The target is an SMI1/KNR4 family protein from Commensalibacter communis.

Target sequence: MDEQDFIQKLEQYSALLTQHNAEVIGCTKEQIRELEAFHKIQLPTFYKIYLRYFGVTAGTLFLGSDAYYDCLIGSDNITQGFIELLHENNITPPDHLFAILLHQGYAGEFFITKPYMDDPIIYNYCEGRNIQEDSLFSKNILRLFQEHIDYWKKGIIKAL

Starting antibody Fv, numbered sequentially along each chain: VH: QVQLKESGPDLVQPSQTLSLTCTVSGFSFTGRPDHWVRQPPGKGLEWVGTLYYNGKTVYNSALKSRLSISRDTSKNQVFLKLSSLETEDTAMYYCTRGKGRGGSSGPMGYWGQGTSVTVSS VL: DIQMTQTTSSLSASLGDRVTFSCRASQDIINFLNWYQQKPDGTVKLLIFYASNSLSGVPSRFSGSGSGTDYSLTIANLEQEDFATYFCQQSFSSPSTFGSGTKLEIK

Predicted starting complex, target first:
Amino acid sequence: MDEQDFIQKLEQYSALLTQHNAEVIGCTKEQIRELEAFHKIQLPTFYKIYLRYFGVTAGTLFLGSDAYYDCLIGSDNITQGFIELLHENNITPPDHLFAILLHQGYAGEFFITKPYMDDPIIYNYCEGRNIQEDSLFSKNILRLFQEHIDYWKKGIIKAL
Amino acid sequence: QVQLKESGPDLVQPSQTLSLTCTVSGFSFTGRPDHWVRQPPGKGLEWVGTLYYNGKTVYNSALKSRLSISRDTSKNQVFLKLSSLETEDTAMYYCTRGKGRGGSSGPMGYWGQGTSVTVSS
Amino acid sequence: DIQMTQTTSSLSASLGDRVTFSCRASQDIINFLNWYQQKPDGTVKLLIFYASNSLSGVPSRFSGSGSGTDYSLTIANLEQEDFATYFCQQSFSSPSTFGSGTKLEIK
């Protein structure tokens, strides 16, 4: 998926959320720069684009999980929480791990940071299992948007 | 080895303030929420309140006006204060620590042994 | 608030038996369902999270299942230490709520 196709998908989802009165706030360029400086990394292009649309809050997206900016930075960030989860399970954390989501302290999704990445491979882990390769970030995040919409249509989540 | 240990008085009088301490050890990551849960005799578990990593508290609405939960990170201690005690506050009190970060609710992964509190004249 | 219902207050079983505990949520909680064991001395432990995942160190004879609104905990080949009270808890939305518990007694 090229960058312009990805942006179009993000804009469609953002429009759907705001049409249904969801609060949608993306990260500023300064917040993304602070995040890269804090972790001493270069974030993938597609992840930074995503953060500019949904990085601070996006309605009920990720209900029950930690994925937004306030959880990505600071001494108690979710990358540190995920590293501790792996250690508790006698798994050596991969070098350069960056967690994008930590679900209730037993599951998470991450990528391995490298300079000049566009669309990273996502890995997932759930306690009691092994780390598994999933899909590219762009495909992973769009699937999560669709799950959010589906749960709302089914009445499981009462609002977007 | 992770441990949580509750301590405090086992007998208190109505109208007094209950003060409980939870001493926590064996954790290197401090971003987890701490909870207090109680169980009245012969009844189920009742959530009392939560203290998140950033100091935010969320309390059971029935107890909110009488309740204070706080932390001393230098001593690895979590505190419960419940004022204006009533006999209905008689229960086993547990401190627990979440498996999740302070930004989300989740399973209560770690439990103390509990401490029994009787409110009686 | 989401209500968690455990309609059976007690079960009787013998060593070596298989028992199943039931838990029902007042709405779909999409597997955000946890199981706890409370021993007679009051000790509480998390056993199962996300409906079917066992915490590290939990014996393999414990298993969780279910989806939507209906969930179960099964213990195969009951041992002496398994006679306890079992609580379910939803962690889908705040406030997180517990079922009333089911006590497993020796027959």

All structures and binding effects described here are computed predictions, not laboratory measurements.

What happens with heavy-chain Gly100Ser and Ser104Gly plus light-chain Phe49Tyr? In CDR-H3, Gly100 grazes target Gln104 and Gly105, and Ser104 skims target Gly64 to Asp66 and Gln104. Framework Phe49 rests against target Tyr106 and Glu127.

Prediction: Affinity falls sharply. The variant has no reliable bound arrangement, so the cause is unclear. The starting design remains the parent, the design on which variants are built.

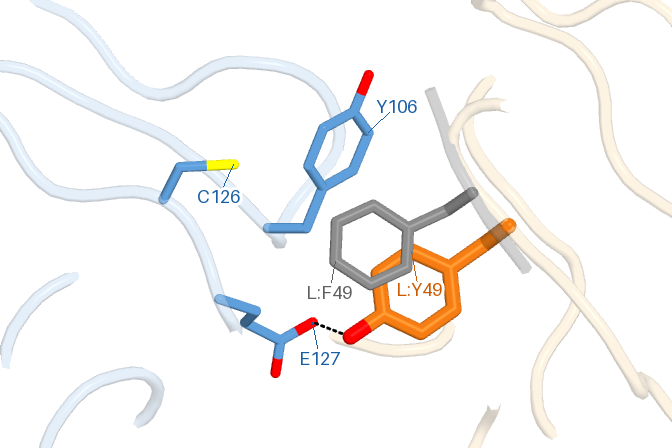
Light-chain Phe49Tyr near target Tyr106 and Glu127, with the old side chain gray, the new one orange and target residues blue. Each close-up shows one of several predicted models, with close polar atoms joined by dashes; the discussion ignores those that don't recur across predictions.

How do heavy-chain Arg32Tyr and light-chain Gln27Asp and Leu55Thr fare? Arg32, in CDR-H1, forms salt bridges with Glu84 and Glu88 on a target helix. Gln27 brushes target Ile156 and Lys158, and Leu55 brushes target Glu127.

Prediction: The combination is very harmful. Tyr32 and Thr55 make no lasting contact, and Asp27 only grazes Lys158. Removing a positive charge beside the glutamates is a likely cause.

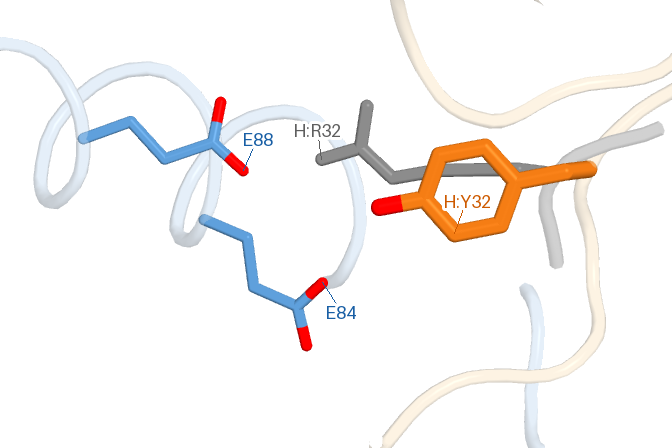
Heavy-chain Arg32Tyr near target Glu84 and Glu88.

What about heavy-chain Gly103Ser, Ser104Thr and Ser105Pro? In CDR-H3, Gly103 and Ser104 lie loosely along the target loop around Asp66, while the Ser105 backbone hydrogen-bonds to target Gln104.

Prediction: Affinity rises greatly, and this variant becomes the parent. Ser103 hydrogen-bonds to Asp66 through both backbone and side chain, Thr104 bonds to the target Gly64 backbone, and Pro105 keeps the Gln104 bond. Heavy-chain Arg101 also gains a backbone bond to target Gly105. The hydroxyls probably anchor the loop while proline stiffens it, though their shares cannot be separated.

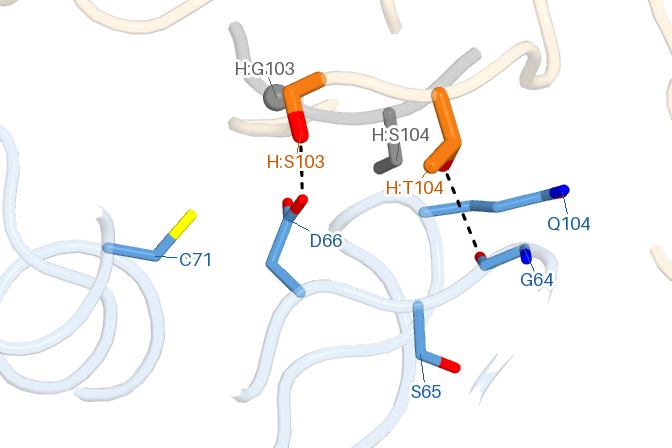
Heavy-chain Ser104Thr and Gly103Ser near target Gly64, Ser65 and Asp66.

What follows from heavy-chain Lys99Glu with light-chain Tyr50Asn? Both original residues lean on target Tyr106, and Lys99 forms a salt bridge with target Glu127.

Prediction: Affinity drops steeply, and no convincing complex forms. Repulsion from Glu127 and the loss of an aromatic ring beside Tyr106 are both plausible causes.

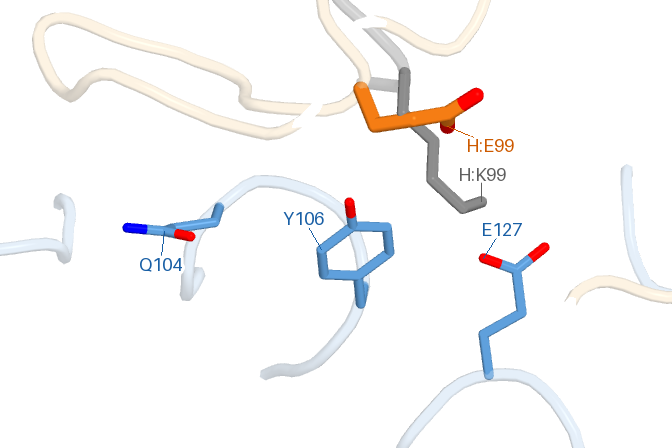
Heavy-chain Lys99Glu near target Tyr106 and Glu127.

How does the parent respond to heavy-chain Arg101Lys and Gly106Leu with light-chain Asp28Thr? Besides its backbone bond, Arg101 lies against target Asp76, Gly81 and Leu102. Gly106 grazes target Gln104, and Asp28, in CDR-L1, contacts target Ile156.

Prediction: The set does considerable harm. Lys101 bonds to the Asp76 backbone but loses Gly81, Leu102 and the Gly105 bond. Leu106 presses against Gln104, and Thr28 loosens from Ile156. CDR-H3 may be seated less well despite the conserved charge.

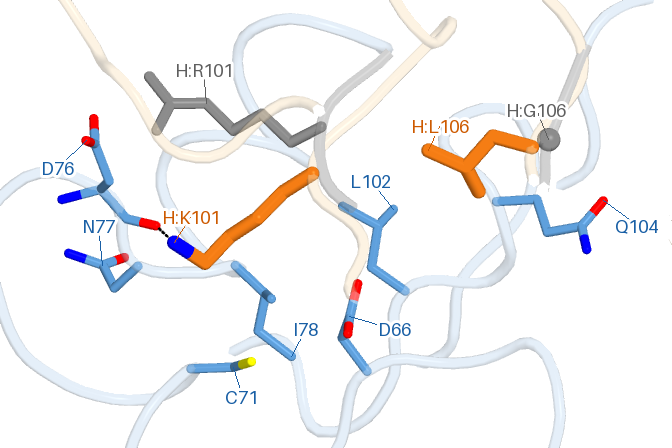
Heavy-chain Arg101Lys and Gly106Leu near target Asp76, Leu102 and Gln104.

What do heavy-chain Arg32Ile and light-chain Phe49His do? Arg32 pairs with target Glu84 and Glu88, and Phe49 meets target Tyr106 and Glu127.

Prediction: Affinity falls. His49 keeps both neighbours and adds a bond to the Glu127 backbone, but Ile32 has no stable partner. The lost salt bridges probably outweigh that gain.

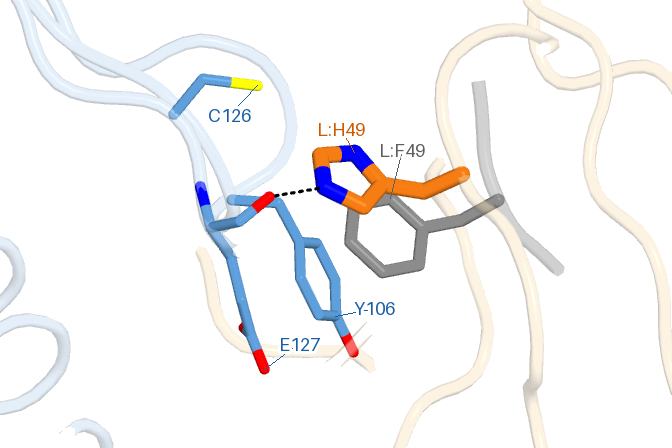
Light-chain Phe49His near target Tyr106 and Glu127.

What comes of heavy-chain Phe29Tyr and Thr30Arg with light-chain Phe32Tyr? In CDR-H1, Phe29 rests on target Glu84 and Thr30 hydrogen-bonds to target Asp76. Phe32 sits against target His103.

Prediction: The loss of affinity is large. Tyr29 adds contact with target Asp76 and Gly81, and Tyr32 bonds to His103, but Arg30 finds no partner. Losing the threonine bond may matter, and a positive charge near acidic residues does not guarantee a salt bridge.

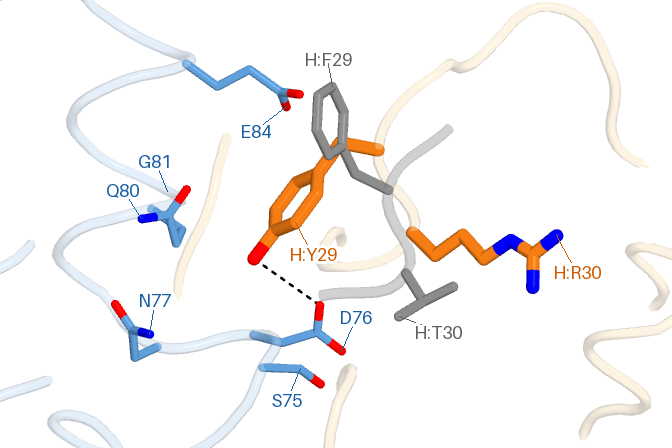
Heavy-chain Phe29Tyr and Thr30Arg near target Asp76, Gly81 and Glu84.

Where do heavy-chain Lys99Asp and Arg101Tyr lead? Lys99 contacts target Tyr106 and Glu127, and Arg101 contacts target Asp76, Gly81, Leu102 and Gly105.

Prediction: The pair is highly harmful, leaving no trustworthy binding geometry. As with Lys99Glu, a negative charge facing an acidic surface is a likely problem.

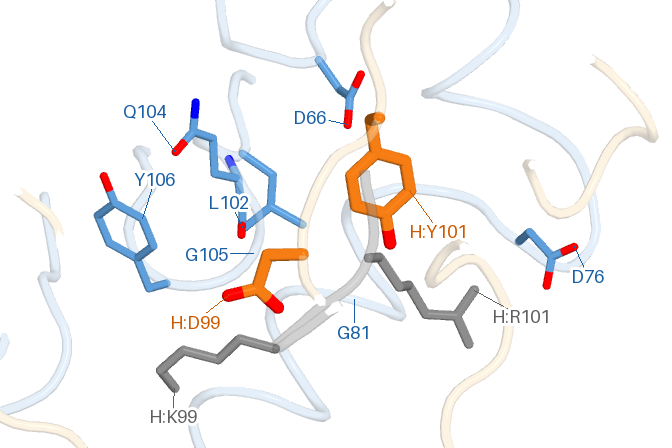
Heavy-chain Arg101Tyr and Lys99Asp, overlaid on the parent's pose, near target Asp76, Leu102 and Tyr106.

What is the effect of heavy-chain Tyr110Phe with light-chain Asp28Thr? Tyr110, in CDR-H3, only brushes target Glu88, and Asp28 lies against target Ile156.

Prediction: Affinity falls a long way. Thr28 keeps Ile156, while Phe110 drifts out of contact. Heavy-chain residues 101, 103 and 104 lose hydrogen bonds, suggesting an indirect disturbance that the local contacts do not explain.

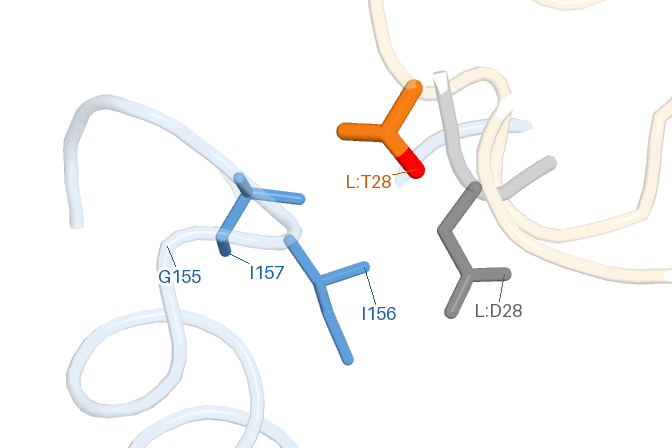
Light-chain Asp28Thr near target Ile156.

How do heavy-chain Pro107His and light-chain Asp28Ile compare with the parent? Pro107, in CDR-H3, touches target Tyr106, and Asp28 touches target Ile156.

Prediction: This variant binds far more weakly. Both new residues keep those neighbours, but heavy-chain Arg101 loses its bond to target Gly105, and heavy-chain Lys99 leaves Tyr106 and gains target Glu88. A shifted CDR-H3 may be responsible.

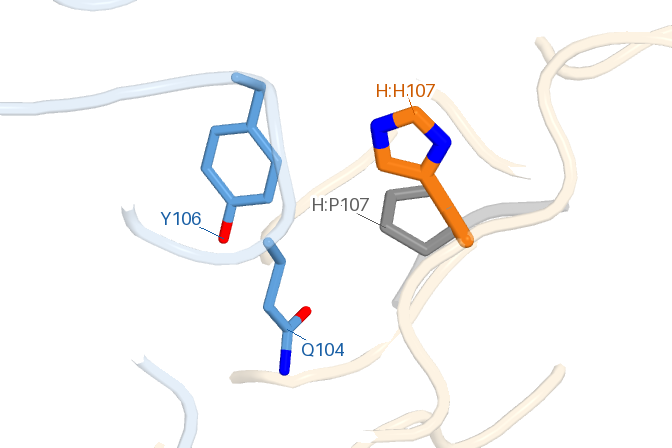
Heavy-chain Pro107His near target Gln104 and Tyr106.

What if heavy-chain Arg32Trp and Ser103Asn accompany light-chain Ser56His? Arg32 pairs with target Glu84 and Glu88, Ser103 bonds to target Asp66, and Ser56, in CDR-L2, grazes target Glu127.

Prediction: The changes are harmful. Trp32 reaches target Gly81 and Leu102, and the His56 backbone bonds to Glu127. However, Asn103 lets go of Asp66, and neighbouring CDR-H3 bonds disappear. The new contacts apparently cannot replace the lost polar ones.

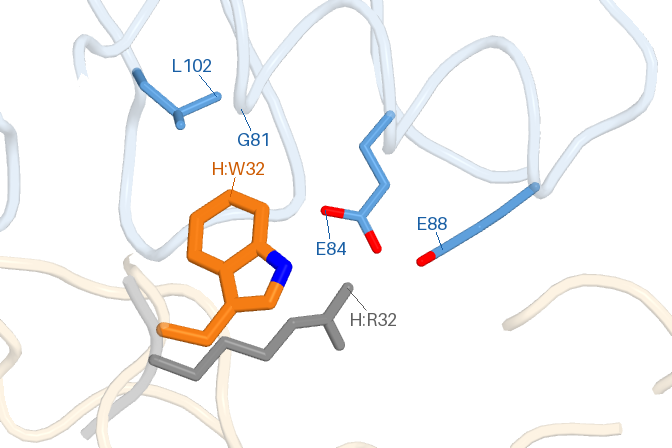
Heavy-chain Arg32Trp near target Gly81, Glu84, Glu88 and Leu102.

What results from heavy-chain Ser103Thr and light-chain Phe92Val? Ser103 hydrogen-bonds to target Asp66, and Phe92, in CDR-L3, covers target Leu63 and Ile156.

Prediction: Affinity declines severely. Thr103 retains a hydroxyl yet hardly meets Asp66, and Val92 loses both hydrophobic partners. Threonine's branch may fit poorly, and valine is probably too short.

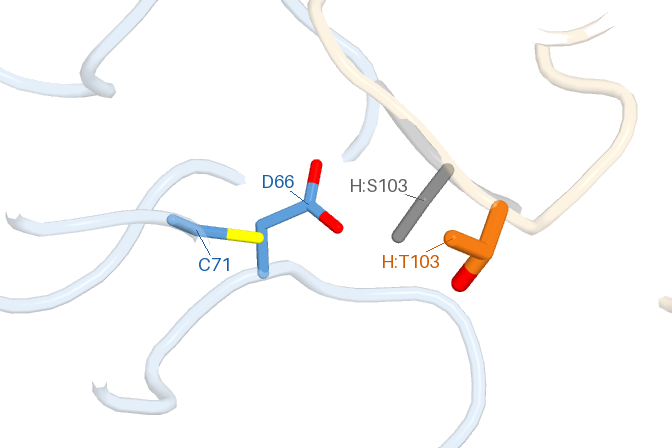
Heavy-chain Ser103Thr near target Asp66 and Cys71.

What about heavy-chain Phe29Leu and Gly106Ser with light-chain Asp28Asn? Phe29 rests on target Glu84, Gly106 skims target Gln104, and Asp28 meets target Ile156.

Prediction: Together they are strongly harmful. Each keeps its neighbour, with Ser106 closer to Gln104, but heavy-chain Ser103 loses target Asp66 and heavy-chain Arg101 loses its bond to target Gly105. A side chain at 106 may reshape CDR-H3.

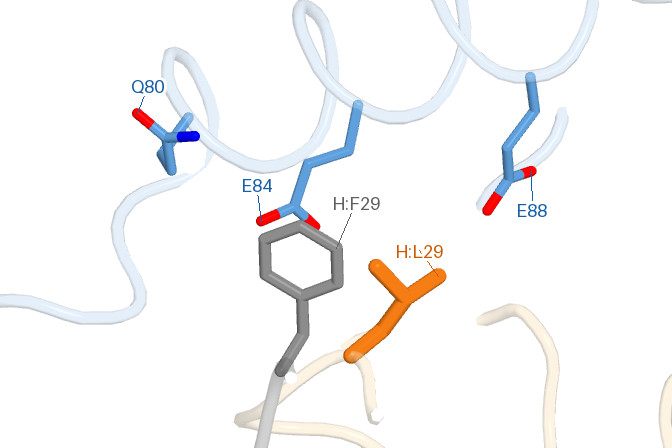
Heavy-chain Phe29Leu near target Gln80, Glu84 and Glu88.

How do heavy-chain Arg101His and Pro107Arg fare? Arg101 contacts target Asp76, Gly81, Leu102 and Gly105, while Pro107 lies against target Tyr106.

Prediction: The pair is helpful, and this variant becomes the parent. His101 fits against target Ile78, Gly81 and Leu102, bonding to the backbones of Asp76 and Gly105. Arg107 keeps Tyr106 and takes over the salt bridge to target Glu127, while heavy-chain Lys99 switches to target Glu88. A snug ring and better distributed charges probably help, though neither substitution is tested alone.

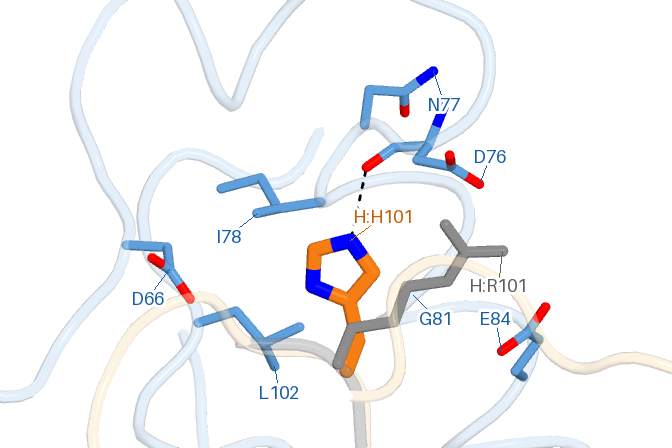
Heavy-chain Arg101His near target Asp76, Ile78, Gly81 and Leu102.

What happens with heavy-chain Arg32Gly and Gly106Lys? Arg32 bridges to target Glu84 and Glu88, and Gly106 lightly touches target Gln104.

Prediction: Affinity falls steeply. Lys106 meets Gln104 and forms a salt bridge with target Asp66, but Gly32 contacts nothing consistently, and heavy-chain His101 leaves target Asp76, Ile78 and Leu102. The new ion pair seemingly cannot offset these losses.

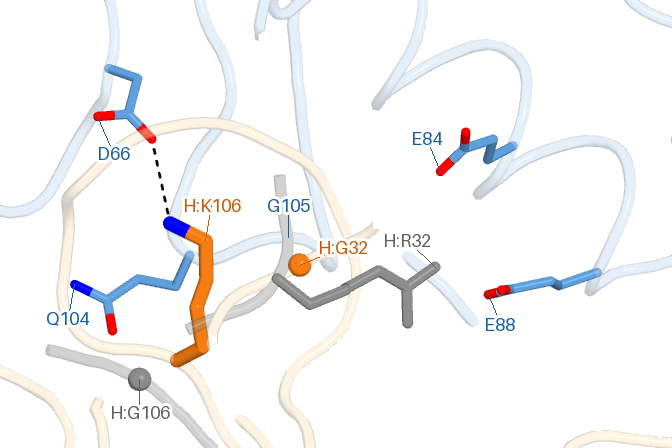
Heavy-chain Gly106Lys and Arg32Gly near target Asp66, Glu84, Glu88 and Gln104.

What do heavy-chain Lys99Gln and Gly106Ser bring? Lys99 now pairs with target Glu88, and Gly106 grazes target Gln104.

Prediction: They do substantial harm. Gln99 touches target Gly105 but forms no salt bridge, Ser106 adds little, and heavy-chain His101 slips from target Gly81 and Leu102. Position 99 probably needs its positive charge.

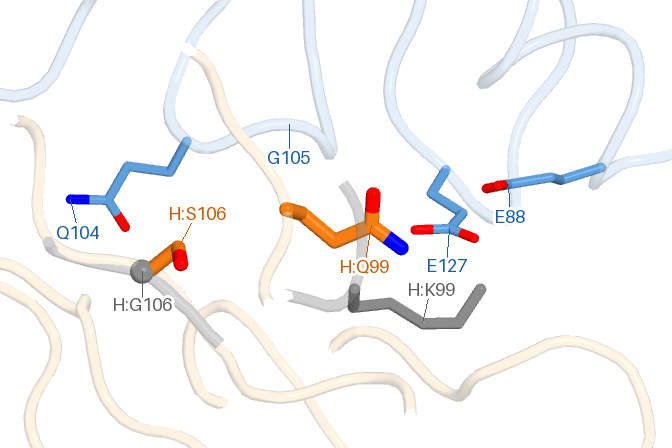
Heavy-chain Lys99Gln and Gly106Ser near target Glu88, Gln104 and Gly105.

What follows from heavy-chain Gly31Tyr and Arg32Pro with light-chain Phe32Tyr? The Gly31 backbone bonds to target Asp76, Arg32 pairs with target Glu84 and Glu88, and Phe32 leans on target His103.

Prediction: Affinity is much lower. Light-chain Tyr32 keeps His103, but Tyr31 only brushes Asp76 and Pro32 has no lasting partner. Losing these CDR-H1 anchors is the likely reason.

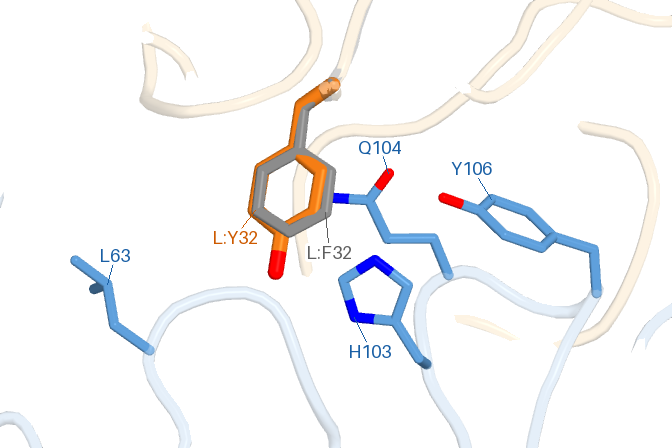
Light-chain Phe32Tyr near target His103.

The best design carries heavy-chain Arg101His, Gly103Ser, Ser104Thr, Ser105Pro and Pro107Arg. Its interface is modelled with confidence, and its predicted affinity is far above that of the starting design.

Final sequence: VH: QVQLKESGPDLVQPSQTLSLTCTVSGFSFTGRPDHWVRQPPGKGLEWVGTLYYNGKTVYNSALKSRLSISRDTSKNQVFLKLSSLETEDTAMYYCTRGKGHGSTPGRMGYWGQGTSVTVSS VL: DIQMTQTTSSLSASLGDRVTFSCRASQDIINFLNWYQQKPDGTVKLLIFYASNSLSGVPSRFSGSGSGTDYSLTIANLEQEDFATYFCQQSFSSPSTFGSGTKLEIK

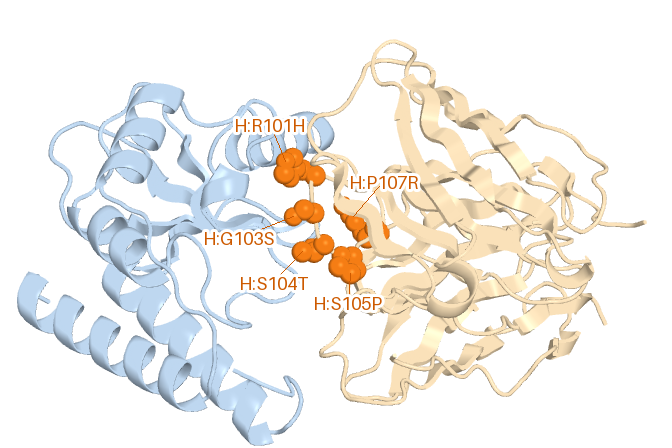
The final complex, with the target pale blue, the binder pale orange and side chains that differ from the start as orange spheres.

What does this target want from a binder? The predictions favor positive side chains facing its glutamates: heavy-chain Arg32 for Glu84 and Glu88, Lys99 for Glu88, and Arg107 for Glu127. In CDR-H3, they favor a compact polar ring, His101, against target Ile78, Gly81 and Leu102, small hydroxyl-bearing Ser103 and Thr104 for target Asp66 and Gly64, and then Pro105 and Gly106. Heavy-chain Thr30 and Gly31 add hydrogen bonds to target Glu84 and Asp76.

The favored light-chain is unchanged. Phe49 and Tyr50 meet target Tyr106, Phe32 meets target His103, Ser91 bonds to target Gln104, and Asp28, Ile30 and Phe92 gather around target Ile156.

The predictions argue against removing the positive charge at heavy-chain 32 or 99, placing an acid at 99, enlarging Ser103 or Gly106, and replacing light-chain Asp28 or shrinking Phe92. These are inferences from combined substitutions, but they suggest that a new contact seldom pays when existing anchors are lost.